# Reading a nanobody interface with a PemK/MazF toxin

The target is a type II toxin-antitoxin system PemK/MazF family toxin from unclassified Candidatus Riflebacteria: MTRIKRGSVVLVEVVFSSGFGAKLRPALVISTSEYNKNRGEVIVSGITSNTKQLHDGDTVISEWEKAGLKVPSLATAILQTVKKDRIQKCLGQIDELDFARIEKNISAVIGFSIADKK

The starting binder is a nanobody (VHH): EVQLVESGGGLVQPGGSLRLSCAASDYLSSFAWTGWYRQAPGKGREFVAAIFRSGKTSYADSVKGRFTISRDNSKNTVYLQMNSLRAEDTAVYYCAAVLATRPSRIYWGQGTQVTVSS

Numbering is sequential along each chain, not an antibody scheme. All structures and effects on binding here are computed, not measured.

On one side of the site, binder W33, Y37, F47, A50, F52 and S58 gather around target W64, V71 and P72, while binder K56 pairs with target E65. On the other, CDR3 residues V98, P103 and I106 cover target T51, V60, S62 and R101. Each trial modifies the parent, the best design so far.

## Trial 1: K56R/S58G

In CDR2, K56 forms a salt bridge with target E65, and S58 rests against target W64. The pair is predicted to diminish binding. R56 bridges to target E63 and E65 but approaches the like-charged target K66, while G58 loses the W64 contact. Repulsion or lost packing could be responsible. The parent stays.

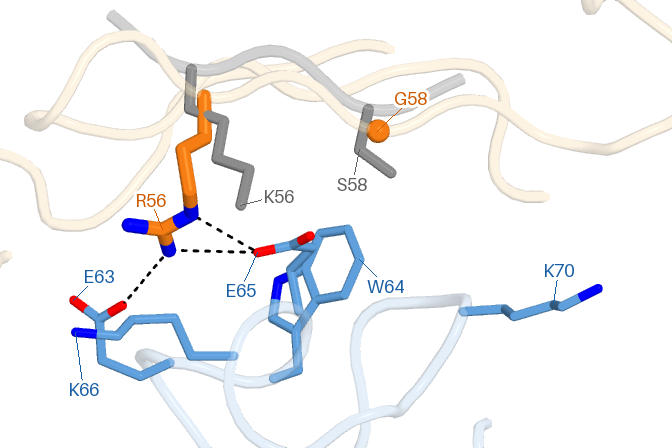
K56R/S58G near target E63, W64, E65 and K66, with old side chains gray, new ones orange and target residues blue. Dashes in these pictures mark polar contacts in a single prediction; the text follows the consensus of the predictions, so the two can differ.

## Trial 2: S58D/R105N

S58 touches target W64, whereas R105 in CDR3 only grazes target L54 and V60. These substitutions are predicted to be strongly deleterious, and no reliable complex emerges. Aspartate may be unwelcome beside an aromatic ring and the acidic target E65, though its effect is not isolated.

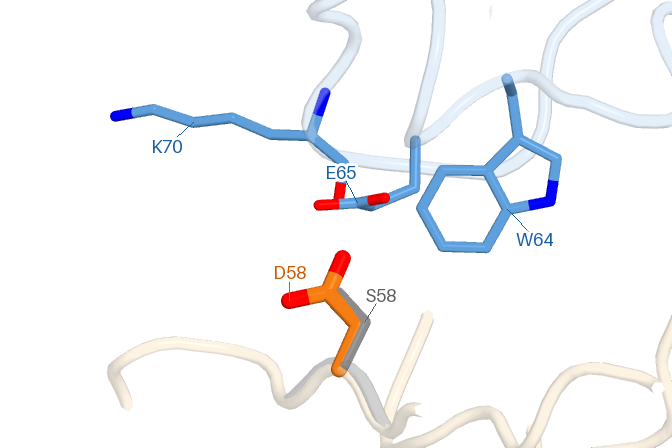
S58D overlaid on the parent's pose, near target W64, E65 and K70.

## Trial 3: W33N/F52N

W33 in CDR1 lies against target W64 and P72, and F52 in CDR2 against target W64 and E65. Replacing both is predicted to destabilize the complex severely. The binder's placement becomes uncertain, probably because small polar amides cannot supply the broad nonpolar surface of two aromatic rings.

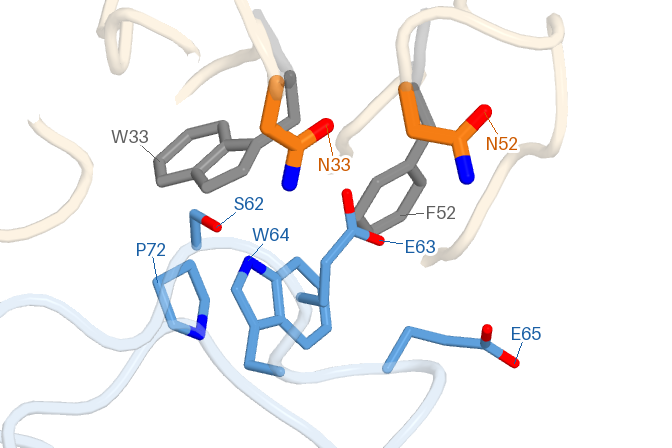
W33N/F52N overlaid on the parent's pose, near target W64, E65 and P72.

## Trial 4: K56R/R105S

K56 pairs with target E65, and R105 skims target L54 and V60. The predicted effect is neutral, so the parent is retained. R56 preserves the salt bridge, and S105 brushes target V60. Arginine seems acceptable at 56, which casts suspicion on S58G in trial 1.

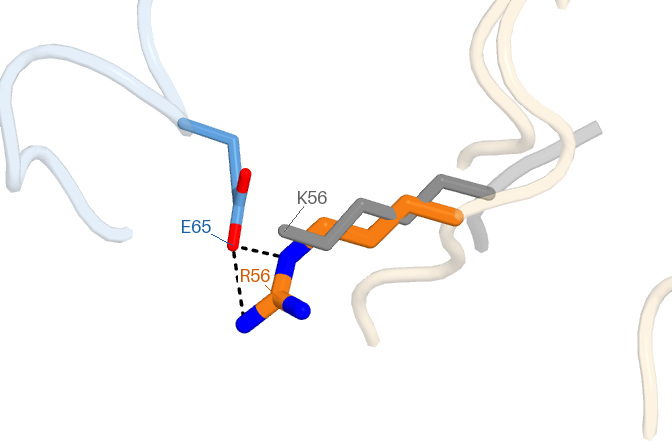
K56R beside target E65.

## Trial 5: P103W

P103 in CDR3 sits against target S62 and R101. Tryptophan here is predicted to be very harmful, leaving no dependable pose. The large ring may not fit, or the loop may need proline's constraint on its backbone.

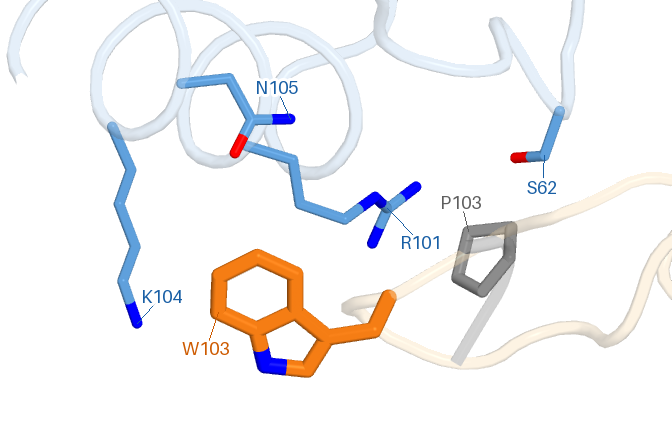
P103W overlaid on the parent's pose, near target S62 and R101.

## Trial 6: A50I/V98T

A50 in CDR2 meets target W64, and V98 in CDR3 meets target V60 and S62. Together the substitutions are predicted to diminish binding sharply, with no convincing docked arrangement. Isoleucine could crowd target W64, while threonine puts a hydroxyl where a methyl suited target V60. Either might suffice.

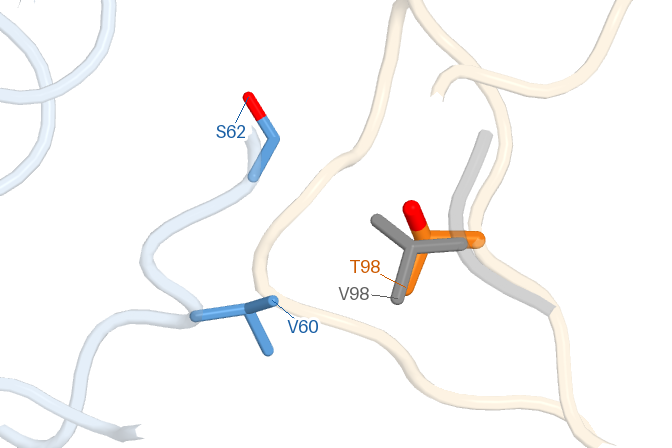
V98T overlaid on the parent's pose, near target V60 and S62.

## Trial 7: S58D/P103I

S58 contacts target W64, and P103 contacts target S62 and R101. The prediction is again strongly deleterious, and the pose is unresolved. Both designs containing D58 fare badly, but losing the proline is an equally plausible cause here.

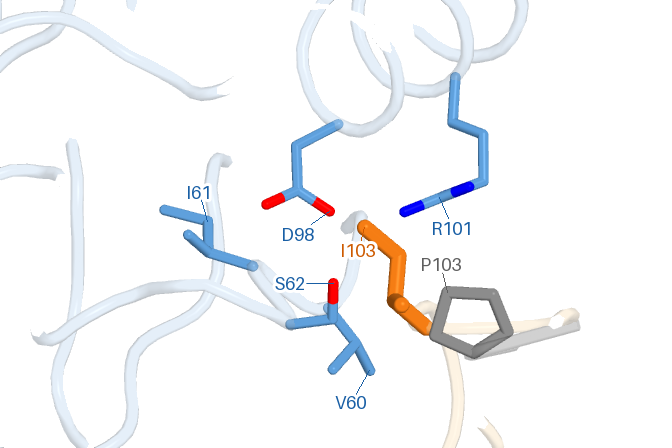
P103I overlaid on the parent's pose, near target V60, S62 and R101.

## Trial 8: P103D/S104T

P103 leans on target S62 and R101, while its neighbor S104 scarcely reaches target L54 and V60. This combination is predicted to be harmful. D103 only grazes target R101, forming no salt bridge despite the opposite charge, and T104 packs against that arginine instead. The loop may sit less well without proline.

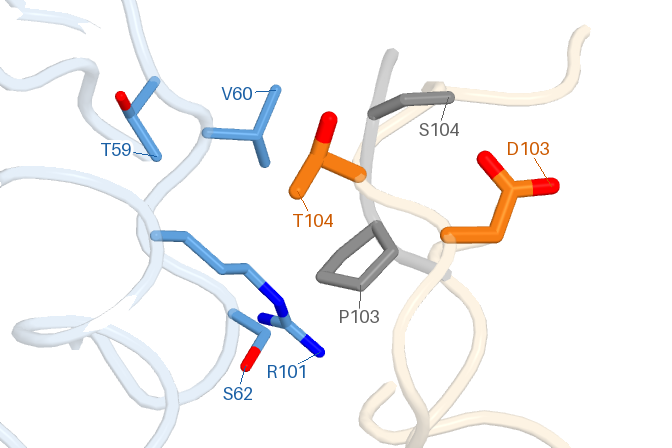
P103D/S104T near target V60, S62 and R101.

## Trial 9: W33L/S58G

W33 covers target W64 and P72, and S58 also adjoins W64. Shrinking both is predicted to destabilize the complex greatly, and no trustworthy pose remains. Leucine is hydrophobic but lacks the broad ring, and glycine has no side chain, so target W64 probably loses too much cover.

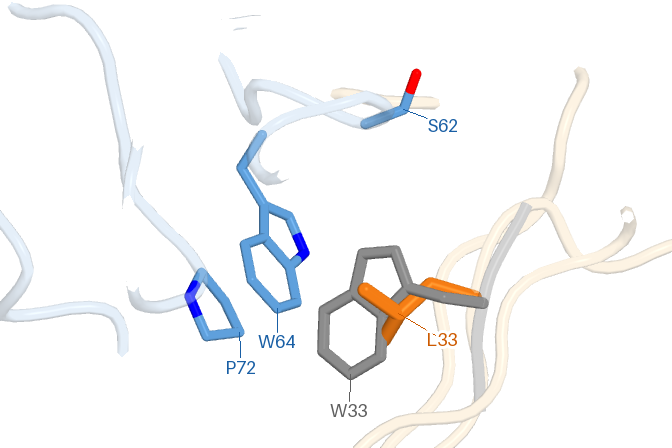
W33L overlaid on the parent's pose, near target S62, W64 and P72.

## Trial 10: S58A

This substitution removes only the hydroxyl from the serine touching target W64. It is predicted to be harmless but brings no gain, and is not adopted. A58 keeps the contact, suggesting that the side-chain carbon matters more than the hydroxyl.

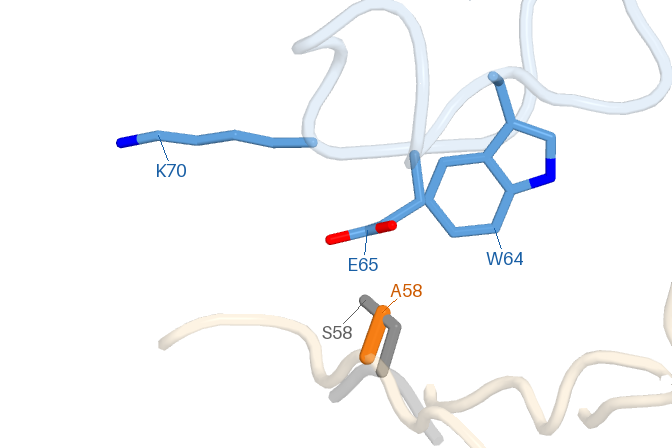
S58A near target W64, E65 and K70.

## Trial 11: L99H/A100R

Neither L99 nor A100, both in CDR3, has a consistent contact with the target. The pair is predicted to boost binding and becomes the parent. H99 and R100 make no stable contact either, although binder A32 now meets target S62. The contacts do not really explain the gain, which may reflect loop shape or charge.

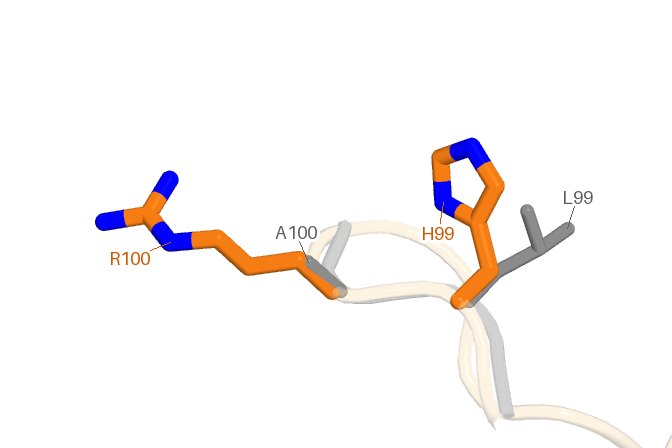
L99H/A100R, with no target residue close enough to be drawn.

## Trial 12: V98S/I106T

V98 lies against target V60 and S62, and I106 against target T51 and V60. A large loss of binding is predicted, with no well-defined complex. Both substitutions are smaller and more polar, and together they likely strip the hydrophobic cover from target V60.

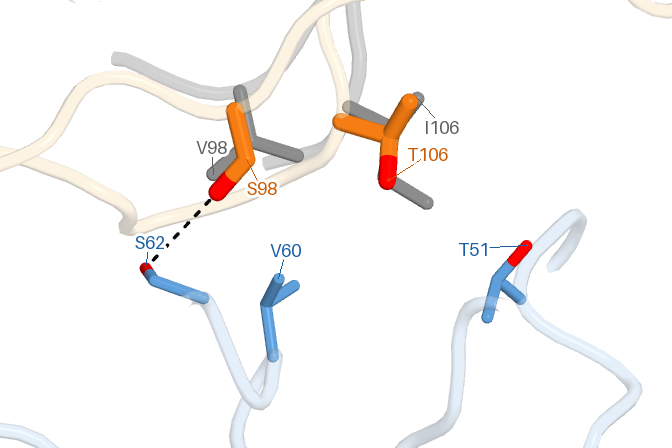
V98S/I106T overlaid on the parent's pose, near target T51, V60 and S62.

## Trial 13: R105F/I106Y

R105 just brushes target V60, while I106 covers target T51 and V60. Two aromatics here are predicted to be neutral, and the parent stands. F105 remains peripheral, and Y106 keeps both contacts while adding target P72. Position 106 appears to have room for a ring, without evident benefit.

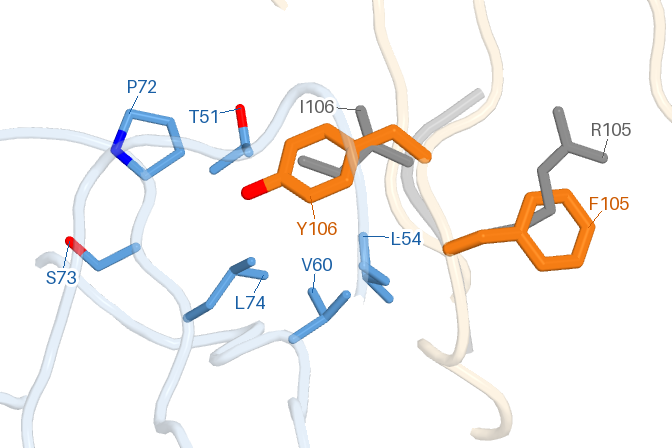
R105F/I106Y near target T51, V60 and P72.

## Trial 14: S58Y/R105L

S58 abuts target W64, and R105 has only its glancing contact with target V60. The pair is predicted to be highly deleterious. Y58 touches target W64 and E65, and L105 grazes target L54 and V60, so no lost contact explains the drop. Since 105 tolerates serine and phenylalanine in other pairs, tyrosine's bulk is the likelier cause.

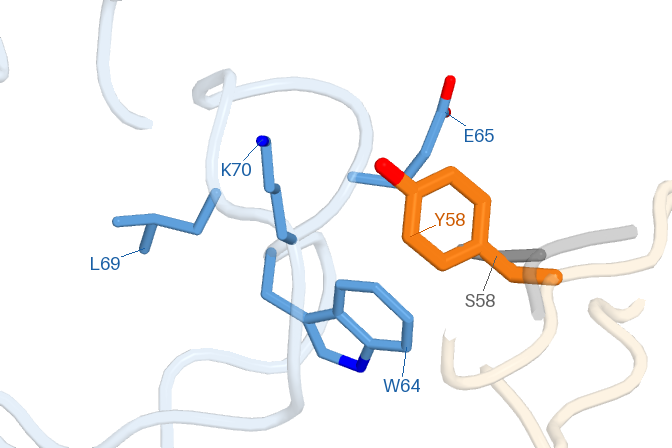
S58Y near target W64, E65 and K70.

## Trial 15: W33Y/P103Q

W33 rests on target W64 and P72, and P103 on target S62 and R101. These changes are predicted to diminish binding. Yet Y33 keeps its contacts and adds target S62, while Q103 hydrogen-bonds to target S62 and R101 and, backbone to backbone, to target V60. The extra bonds may not repay the loss of tryptophan's surface or proline's rigidity.

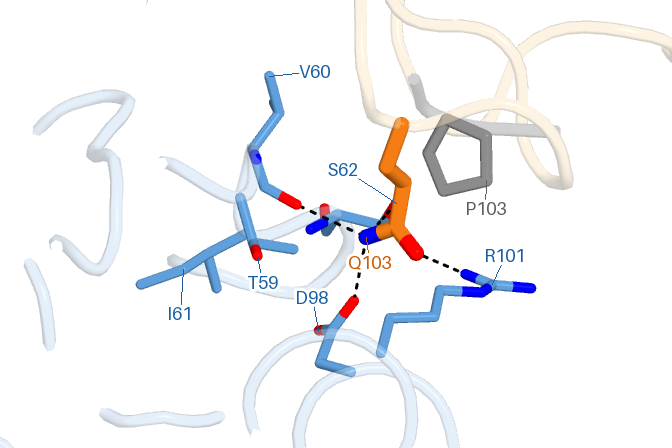
P103Q near target V60, S62 and R101.

## Trial 16: S104N

S104 makes only marginal contact with target L54 and V60. Asparagine is predicted to be beneficial and is carried forward. N104 hydrogen-bonds to target R101 and to the backbone of target D58 and V60. The backbone of binder T101 also bonds to target R101, while P103 loses its contacts. The longer amide probably reaches polar groups that serine cannot, resettling the loop.

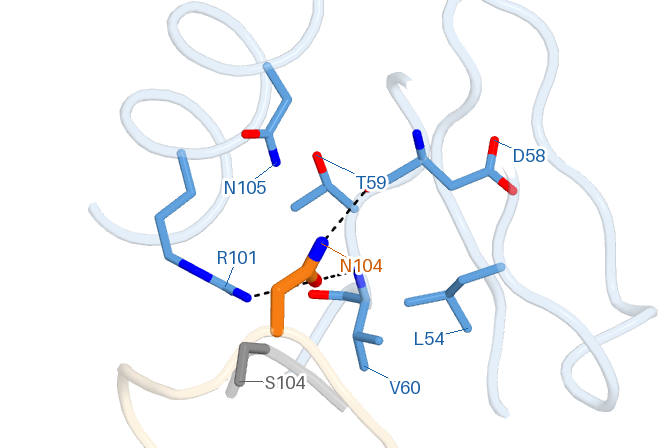
S104N near target D58, V60 and R101.

## Trial 17: S58V/R102G

S58 touches target W64, while R102 in CDR3 has no lasting target contact. The pair is predicted to stabilize the complex and is kept. V58 packs against target W64 and E65, and G102 takes over the backbone hydrogen bond to target R101 from binder T101. Valine may fill its space better, and glycine may ease the turn or remove a repulsive charge, but their contributions cannot be separated.

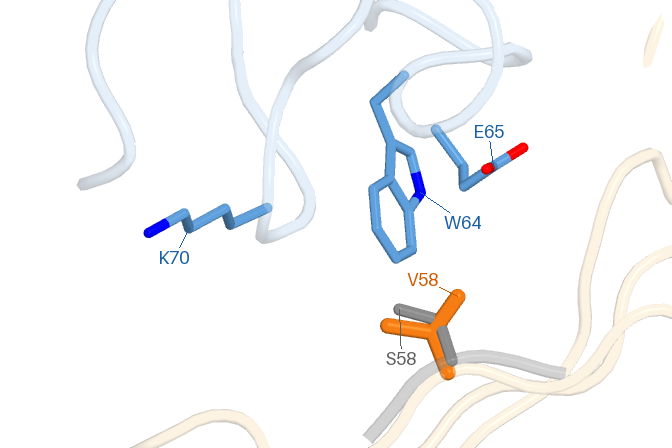
S58V near target W64, E65 and K70.

## The resulting design

The best design overall carries S58V/L99H/A100R/R102G/S104N: EVQLVESGGGLVQPGGSLRLSCAASDYLSSFAWTGWYRQAPGKGREFVAAIFRSGKTVYADSVKGRFTISRDNSKNTVYLQMNSLRAEDTAVYYCAAVHRTGPNRIYWGQGTQVTVSS

It is predicted to bind far better than the start, with a confidently modelled interface. Binder R100 now forms salt bridges with target E63 and D95 and packs against target L97, contacts absent when it was introduced. Binder Y37 hydrogen-bonds to target T51, and N104 retains its bonds to the target backbone.

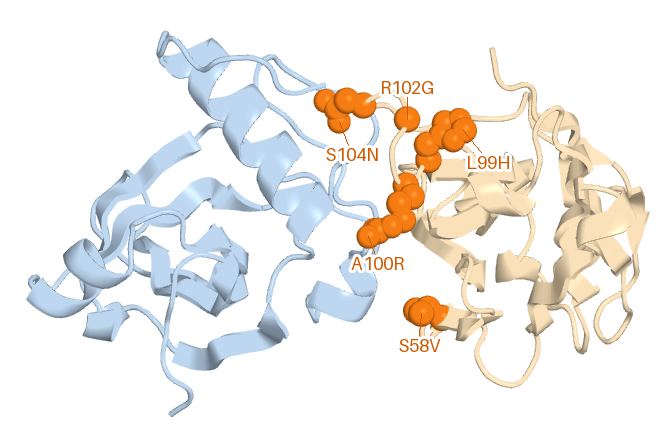
The final complex, with the target pale blue, the binder pale orange and side chains that differ from the start as orange spheres.

## What this target wants from a binder

The predictions favor an aromatic surround for target W64 and P72, supplied by binder W33, Y37, F47 and F52, with a small A50 alongside. Position 58 suits a compact side chain such as valine, and 56 a positive one facing target E65. Target V60 calls for hydrophobic cover from 98 and 106.

In CDR3, they favor asparagine at 104 to bond with the target backbone, a loop backbone that reaches target R101, as at G102, and arginine at 100 near target E63 and D95. Position 105 appears permissive. Proline is best kept at 103, perhaps for loop shape, since every design replacing it fares worse.

The predictions argue against shrinking the aromatics, making 98 and 106 polar, and placing glycine, aspartate or tyrosine at 58, although these warnings all come from paired substitutions.